# A nanobody against a Dorea beta-galactosidase domain

The starting design is a 125-residue nanobody that sits against the C-terminal domain of Dorea beta-galactosidase, using its CDR2 and CDR3 loops and part of its framework.

Target: MVSPQHGHFYAYERTLGNEKLVVACNFTNKEVPCELFEENKGEELITNYKNHVGGILQPYETRVILYK

Starting design: DVQLVESGGGLVQPGGSLRLSCAASGRIFSDDIMGWFRQAPGKEREFVVAILNEDITFDAVSLEGRFTISRDNAKNTVYLQINSLRPEDTAVYYCASLGFEGILFLPLPGEWDYWGQGTLVTVSS

This is the structural model for those sequences.
């Protein structure tokens, strides 16, 4: 588990049994490269953007995805 | 040293709308995250929506955008607008607050710092 820090980009994962929760947050006003998510897999639980752009996190974008 | 008091719950018809309020007292920072959880009978408390500021809101995808959070820092109050109500939305709705450093733990109720007492929303035919 990566501890939250003030800065540009934070990520964390948690595994429970066969499930994995992946969380990433872009705490900047710029696009940030992010390859942590397998697109079209898993169940997105929480988002703050209606549309995602693959391979990046948009300004202040947070994604929470549960993989089984 | 923070108290959260929810209000606005009640009985509504399917398809209706309801607005919940959460009055905060004590020290709430403008960059603290405010959010709503709900707990249906026999279920675990689940994340509904949260807000950092007017431009950044966090939504539970399964709720299909029917829940809108807003925040009035001048009144130290958070609102939850619930639209297109369904019987499965019947639950106790809780207001909660989370320091910014907890943003990675949004879906985890045990990580949130302060909680209100809850307000009951019942959706019946």
């Amino acid at each position: 588990m990566v501890s939250p820090q003030h800065g540009h980009f934070y990520a964390y994962e948690r595994t429970l049994g066969n499930e994995k929760l992946v969380v990433a947050c872009n705490f900047t006003n710029k696009e940030v490269p992010c390859e942590l998510f397998e697109e079209n897999k898993g169940e997105e639980l929480i988002t703050n953007y209606k549309n995602h752009v693959g391979g990046i996190l948009q300004p202040y974008e947070t994604r929470v995805i549960l993989y089984k | 040293d923070v108290q959260l008091v929810e209000s606005g719950g009640g009985l509504v018809q399917p398809g209706g709308s309801l607005r919940l309020s959460c009055a905060a007292s004590g020290r709430i920072f403008s960059d603290d995250i405010m959010g709503w959880f709900r707990q249906a009978p026999g279920k675990e408390r689940e994340f509904v929506v949260a807000i950092l500021n007017e431009d950044i809101t966090f939504d539970a995808v399964s709720l299909e955008g029917r829940f809108t959070i807003s925040r009035d820092n001048a009144k130290n109050t958070v609102y939850l607008q619930i639209n297109s109500l369904r019987p499965e939305d019947t639950a106790v709705y809780y207001c909660a607050s989370l320091g910014f450093e907890g943003i990675l733990f949004l879906p985890l109720p045990g990580e949130w710092d302060y909680w209100g007492q809850g307000t009951l929303v019942t959706v019946s035919s």

Numbering runs sequentially along each chain, without an antibody scheme. Binder D59 and V61 form backbone hydrogen bonds with target strand residues T47 and L45. Between those two, target I46 meets binder F47, L106 and P107. In CDR2, I56 rests on target Y60, and F58 on target N48 and T62. CDR3 residues F100, I103, L104 and F105 cover a largely hydrophobic target patch that includes Y10, Y12, V23, C25 and F27.

Nothing here is measured: every structure and outcome is a computed prediction. Each candidate mutates the parent sequence, the best binder so far, and replaces it only if predicted to bind better.

Candidate 1. F58H/L104I changes the ring on target N48 and T62 and the leucine on target Y10, Y12, V23 and C25. Put simply, the pair is predicted to make this binder stick less tightly. No reliable placement emerges, so contacts cannot explain the loss.

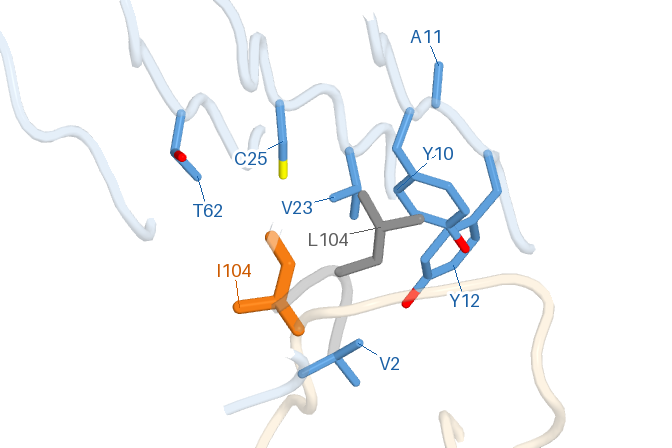
L104I near target Y10, Y12, V23 and C25, with the old side chain gray, the new one orange and target residues blue. Dashes in these pictures mark polar contacts in a single prediction; the description keeps to bonds found in a majority of the models.

Candidate 2. In D59W/G99S, the old aspartate offers only its backbone bond to target T47, and the glycine has no lasting contact. Carrying both mutations, the binder is greatly improved in predicted binding and becomes the parent sequence. W59 keeps the bond and lies against target T47, N48, Y49 and K50, while S99 gains no steady partner. The broad indole probably helps by burying more surface, though it is not tested alone.

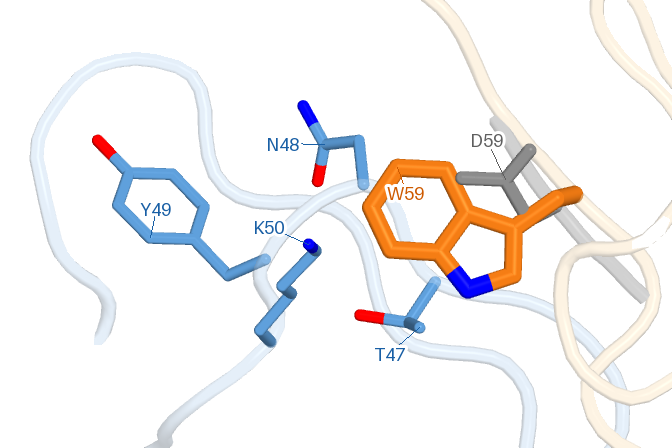
D59W beside target T47, N48, Y49 and K50.

Candidate 3. L52F/I56K alters CDR2 residues that, in this parent, touch target F27 and Y60 respectively. The variant is predicted to bind far less tightly. F52 leaves F27, K56 only grazes Y60, and binder V61 loses target I46. Compact aliphatic groups may suit these aromatic partners better than extra bulk or charge.

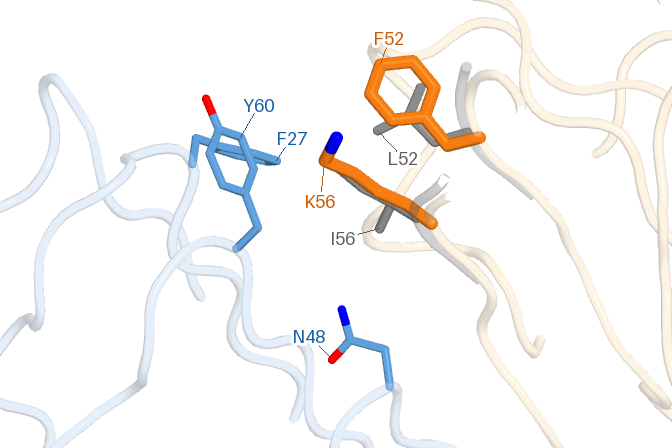
L52F/I56K with target F27, N48 and Y60.

Candidate 4. T57S/F58L replaces a threonine that brushes target T47 and N48, and the ring on N48 and T62. Swap these in and the modelled binder ends up weaker. S57 stays peripheral, while L58 keeps T62 but trades N48 for target I46. A flat ring may cover this spot better.

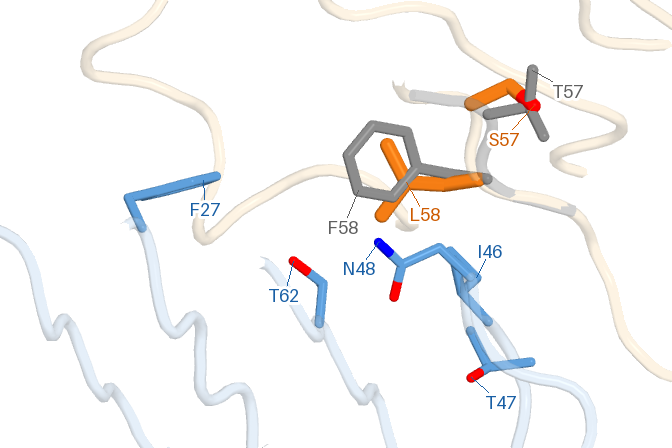
T57S/F58L with target I46, T47, N48 and T62.

Candidate 5. L52I/I103T changes two residues on target F27, with I103 also touching target C25. Predicted binding becomes much weaker. I52 retains F27, but T103 moves to target M1. Binder F105 gains target E13, R14 and V23, and W59 loses target K50. A polar threonine plausibly anchors CDR3 poorly on the hydrophobic patch.

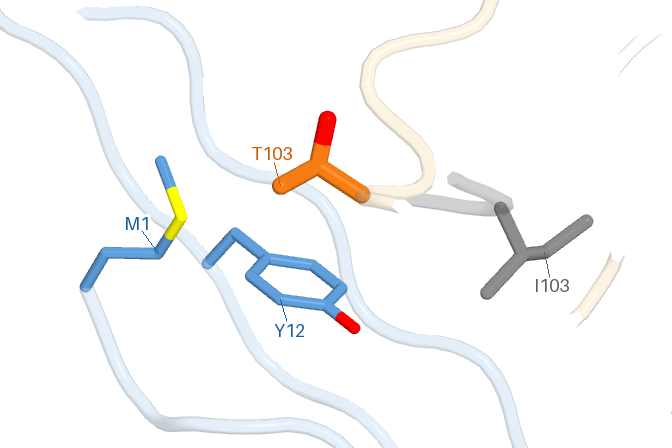
I103T near target M1 and Y12, with the old binder laid onto the new pose.

Candidate 6. F100M/F105Q replaces the rings resting on target F27 and Y12. With this pair, the binder is severely impaired in computed binding. Its placement is uncertain, so lost aromatic packing is only a possible cause.

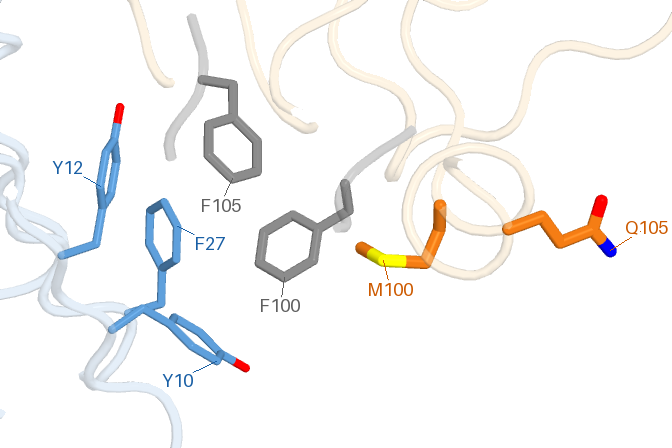
F100M/F105Q laid onto the earlier design's pose, near target Y10, Y12 and F27.

Candidate 7. W59L/L104W changes the indole along target T47 to K50 and the leucine on target Y10, Y12 and C25. This variant is expected to bind far less tightly than the parent sequence. No dependable pose shows why, though lost coverage at 59 or crowding at 104 could contribute.

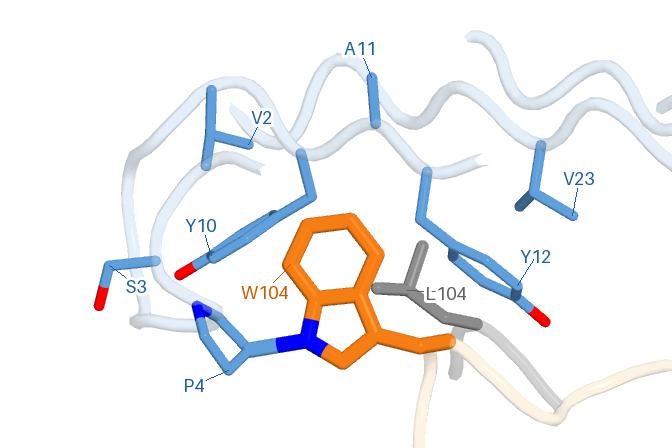
L104W among target Y10, A11, Y12 and V23.

Candidate 8. L104P/P107L exchanges two CDR3 residues: L104 touches target Y10, Y12 and C25, with a backbone hydrogen bond to Y12, and P107 touches target I46. Make the exchange and the binder ends up stronger in prediction, becoming the parent sequence. Those contacts persist, while P104 adds target F27, L107 adds target L21, and F105 reaches target Y10. Proline may steady the loop while leucine extends its hydrophobic reach.

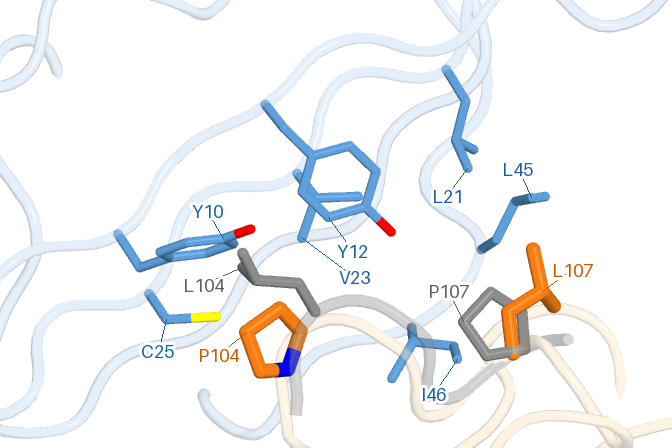
L104P/P107L with target Y10, Y12, L21, C25 and I46.

Candidate 9. F100L/P104F replaces the ring now on target H6 and F27 and the proline on target Y10, Y12, C25 and F27. In short, the modelled binder sticks much less tightly. L100 shifts to target P4. F104 spreads onto target A11 and V23 but loses F27 and the Y12 bond. Neighbouring contacts also rearrange, with L107 leaving target L21, which suggests a poorly seated loop.

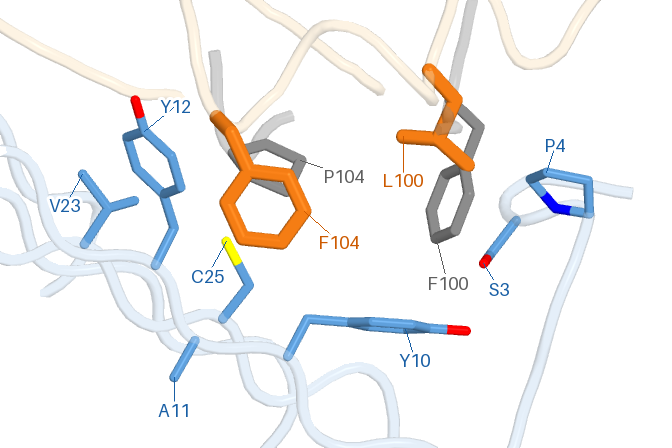
F100L/P104F with target P4, Y10, A11, Y12 and V23.

Candidate 10. F58S/W59F changes adjacent rings, one on target N48 and T62, the other along target T47 to K50. Relative to the parent sequence, predicted binding is greatly impaired. No trustworthy pose emerges, but both side chains shrink, which may leave too little packing surface.

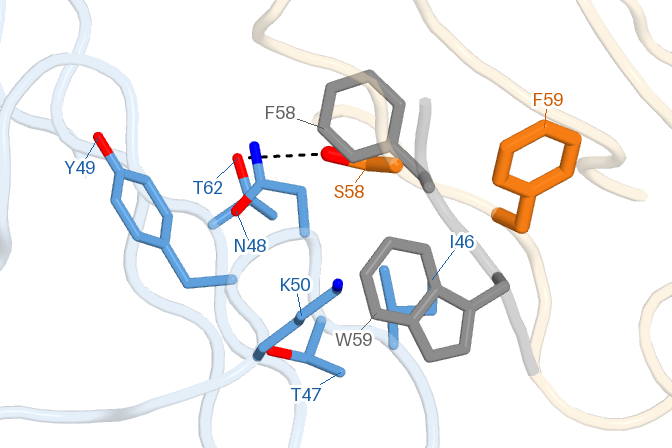
F58S/W59F with target T47, N48, Y49, K50 and T62.

Candidate 11. F58W/F105L replaces one phenylalanine on target N48 and T62 and another on target Y10 and Y12. The variant is computed to bind less tightly. W58 adds target F27, I46 and a hydrogen bond to T62, while L105 trades Y10 for target R14 and V23. Binder I103 moves off F27, and P104 loses target C25 and its Y12 bond. The disturbance in CDR3 may outweigh the added CDR2 contacts.

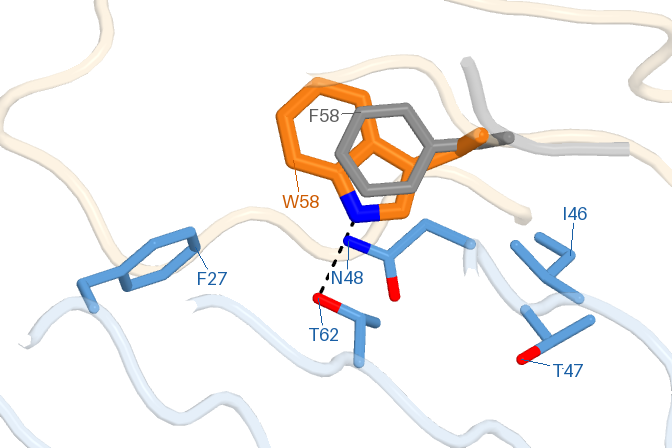
F58W with target F27, I46, N48 and T62.

Candidate 12. P104A/F105V alters two residues on target Y10 and Y12, with P104 also reaching target C25 and F27. Swap them in and a much weaker binder is predicted. A104 keeps only Y10 and the backbone bond to Y12, and V105 scarcely reaches Y12. The smaller side chains probably leave the patch underfilled.

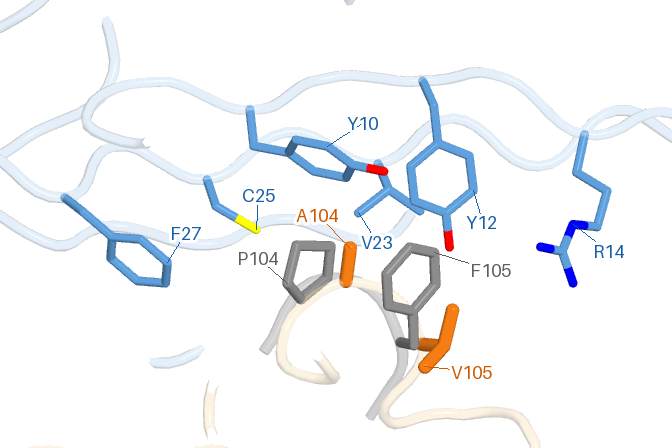
P104A/F105V with target Y10, Y12, C25 and F27.

Candidate 13. T57Y/F58P changes the threonine skimming target T47 and N48 and the ring on N48 and T62. The pair is expected to make the binder stick far less tightly. Its position is unresolved, though proline could distort the backbone beside the bond from W59 to target T47.

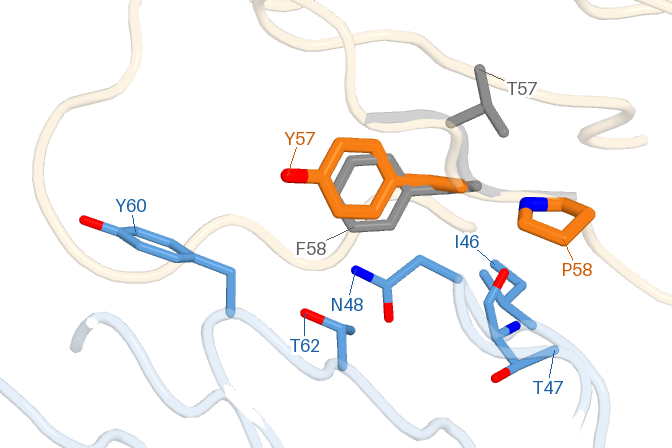
T57Y/F58P laid onto the earlier design's pose, near target T47, N48 and T62.

Candidate 14. L108Y/E111S replaces a leucine that grazes target R14 and a glutamate without a steady partner. Carrying these, the binder is improved in predicted binding and becomes the parent sequence. Y108 hydrogen-bonds to R14, while S111 remains unengaged. The new polar contact is a plausible cause, although removing the charge at 111 may also matter.

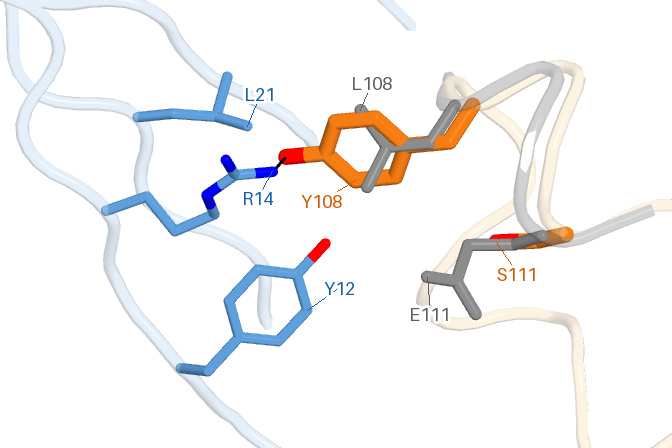
L108Y/E111S with target Y12, R14 and L21.

Candidate 15. I103V/Y108P changes the isoleucine on target F27 and the tyrosine bonded to target R14. The variant is predicted to bind less tightly than the parent sequence. V103 still meets F27, but P108 has no lasting contact, pointing to the lost bond or an altered backbone.

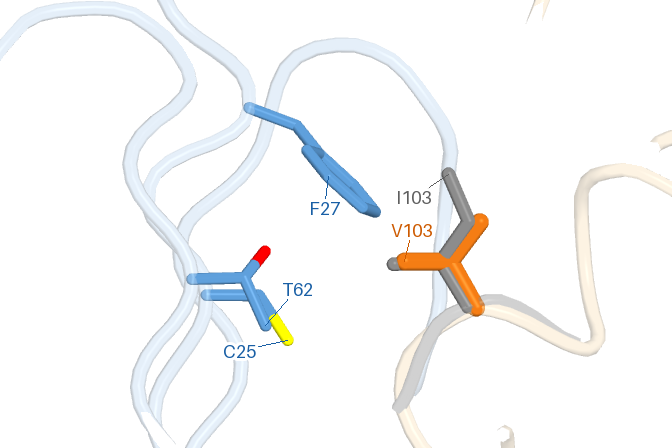
I103V with target C25, F27 and T62.

Candidate 16. E101Y/P104R replaces a glutamate brushing target P4 and Q5 and the proline on target Y10, C25 and F27. Introduce both and modelled binding ends up far weaker. Y101 finds no steady partner. R104 touches target Y10 and Y12 and keeps the backbone bond, but leaves C25 and F27, while binder F105 loses Y10. A flexible, charged side chain probably suits this patch poorly.

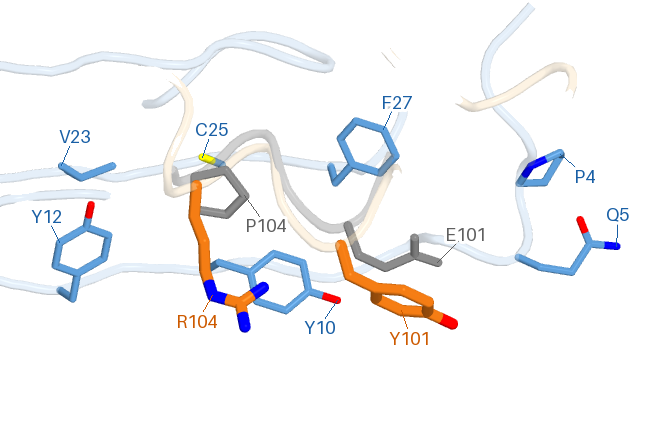
E101Y/P104R with target P4, Q5, Y10, Y12, C25 and F27.

Candidate 17. E101L/Y108F changes that same glutamate near target P4 and Q5 and the tyrosine bonded to target R14. Put simply, the binder is predicted to stick about as before, so the parent sequence stays. L101 rests on Q5, F108 lies against R14 and target L21, and L107 gains target L45. Added packing may offset the missing hydrogen bond.

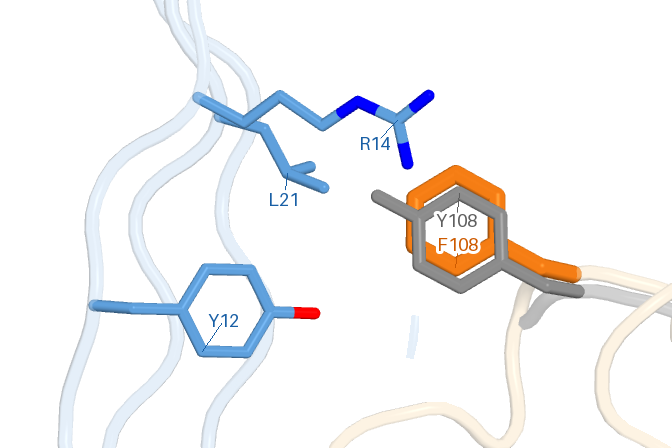
Y108F with target Y12, R14 and L21.

The best design is candidate 14, which carries D59W/G99S/L104P/P107L/L108Y/E111S. Its interface is confidently modelled, and it is predicted to bind far better than the start.

Final design: DVQLVESGGGLVQPGGSLRLSCAASGRIFSDDIMGWFRQAPGKEREFVVAILNEDITFWAVSLEGRFTISRDNAKNTVYLQINSLRPEDTAVYYCASLSFEGIPFLLYPGSWDYWGQGTLVTVSS

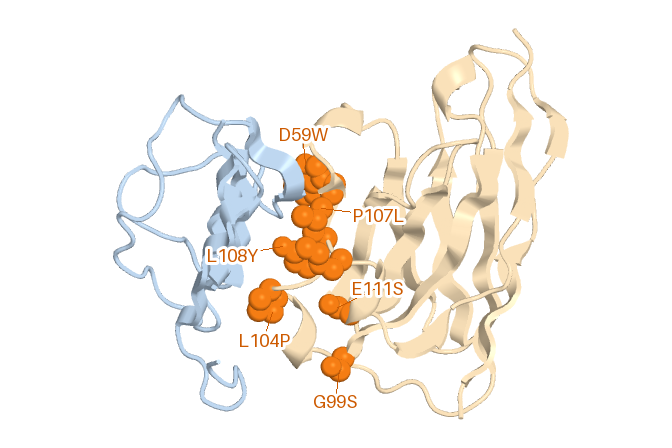
The final complex, with the target pale blue, the binder pale orange and side chains that differ from the start as orange spheres.

Because the mutations come in pairs, preferences at single positions are inferences. Along target L45 to K50, the predictions favor backbone hydrogen bonds from binder 59 and 61, with a broad tryptophan at 59 and phenylalanine at 58. Nearby, aliphatic residues at binder 52 and 56 appear to suit. On the target patch of Y10, Y12, C25 and F27, they favor phenylalanines at binder 100 and 105, isoleucine at 103 and a compact, rigid proline at 104. Leucine at binder 107 bridges target L21 and I46, and either tyrosine or phenylalanine at 108 can meet target R14. The predictions argue against shrinking the key rings, placing polar or charged groups on the hydrophobic patch, or adding bulk at 104. Proline's apparent advantage is also local, since the variants carrying it at 58 or 108 are predicted to bind more weakly.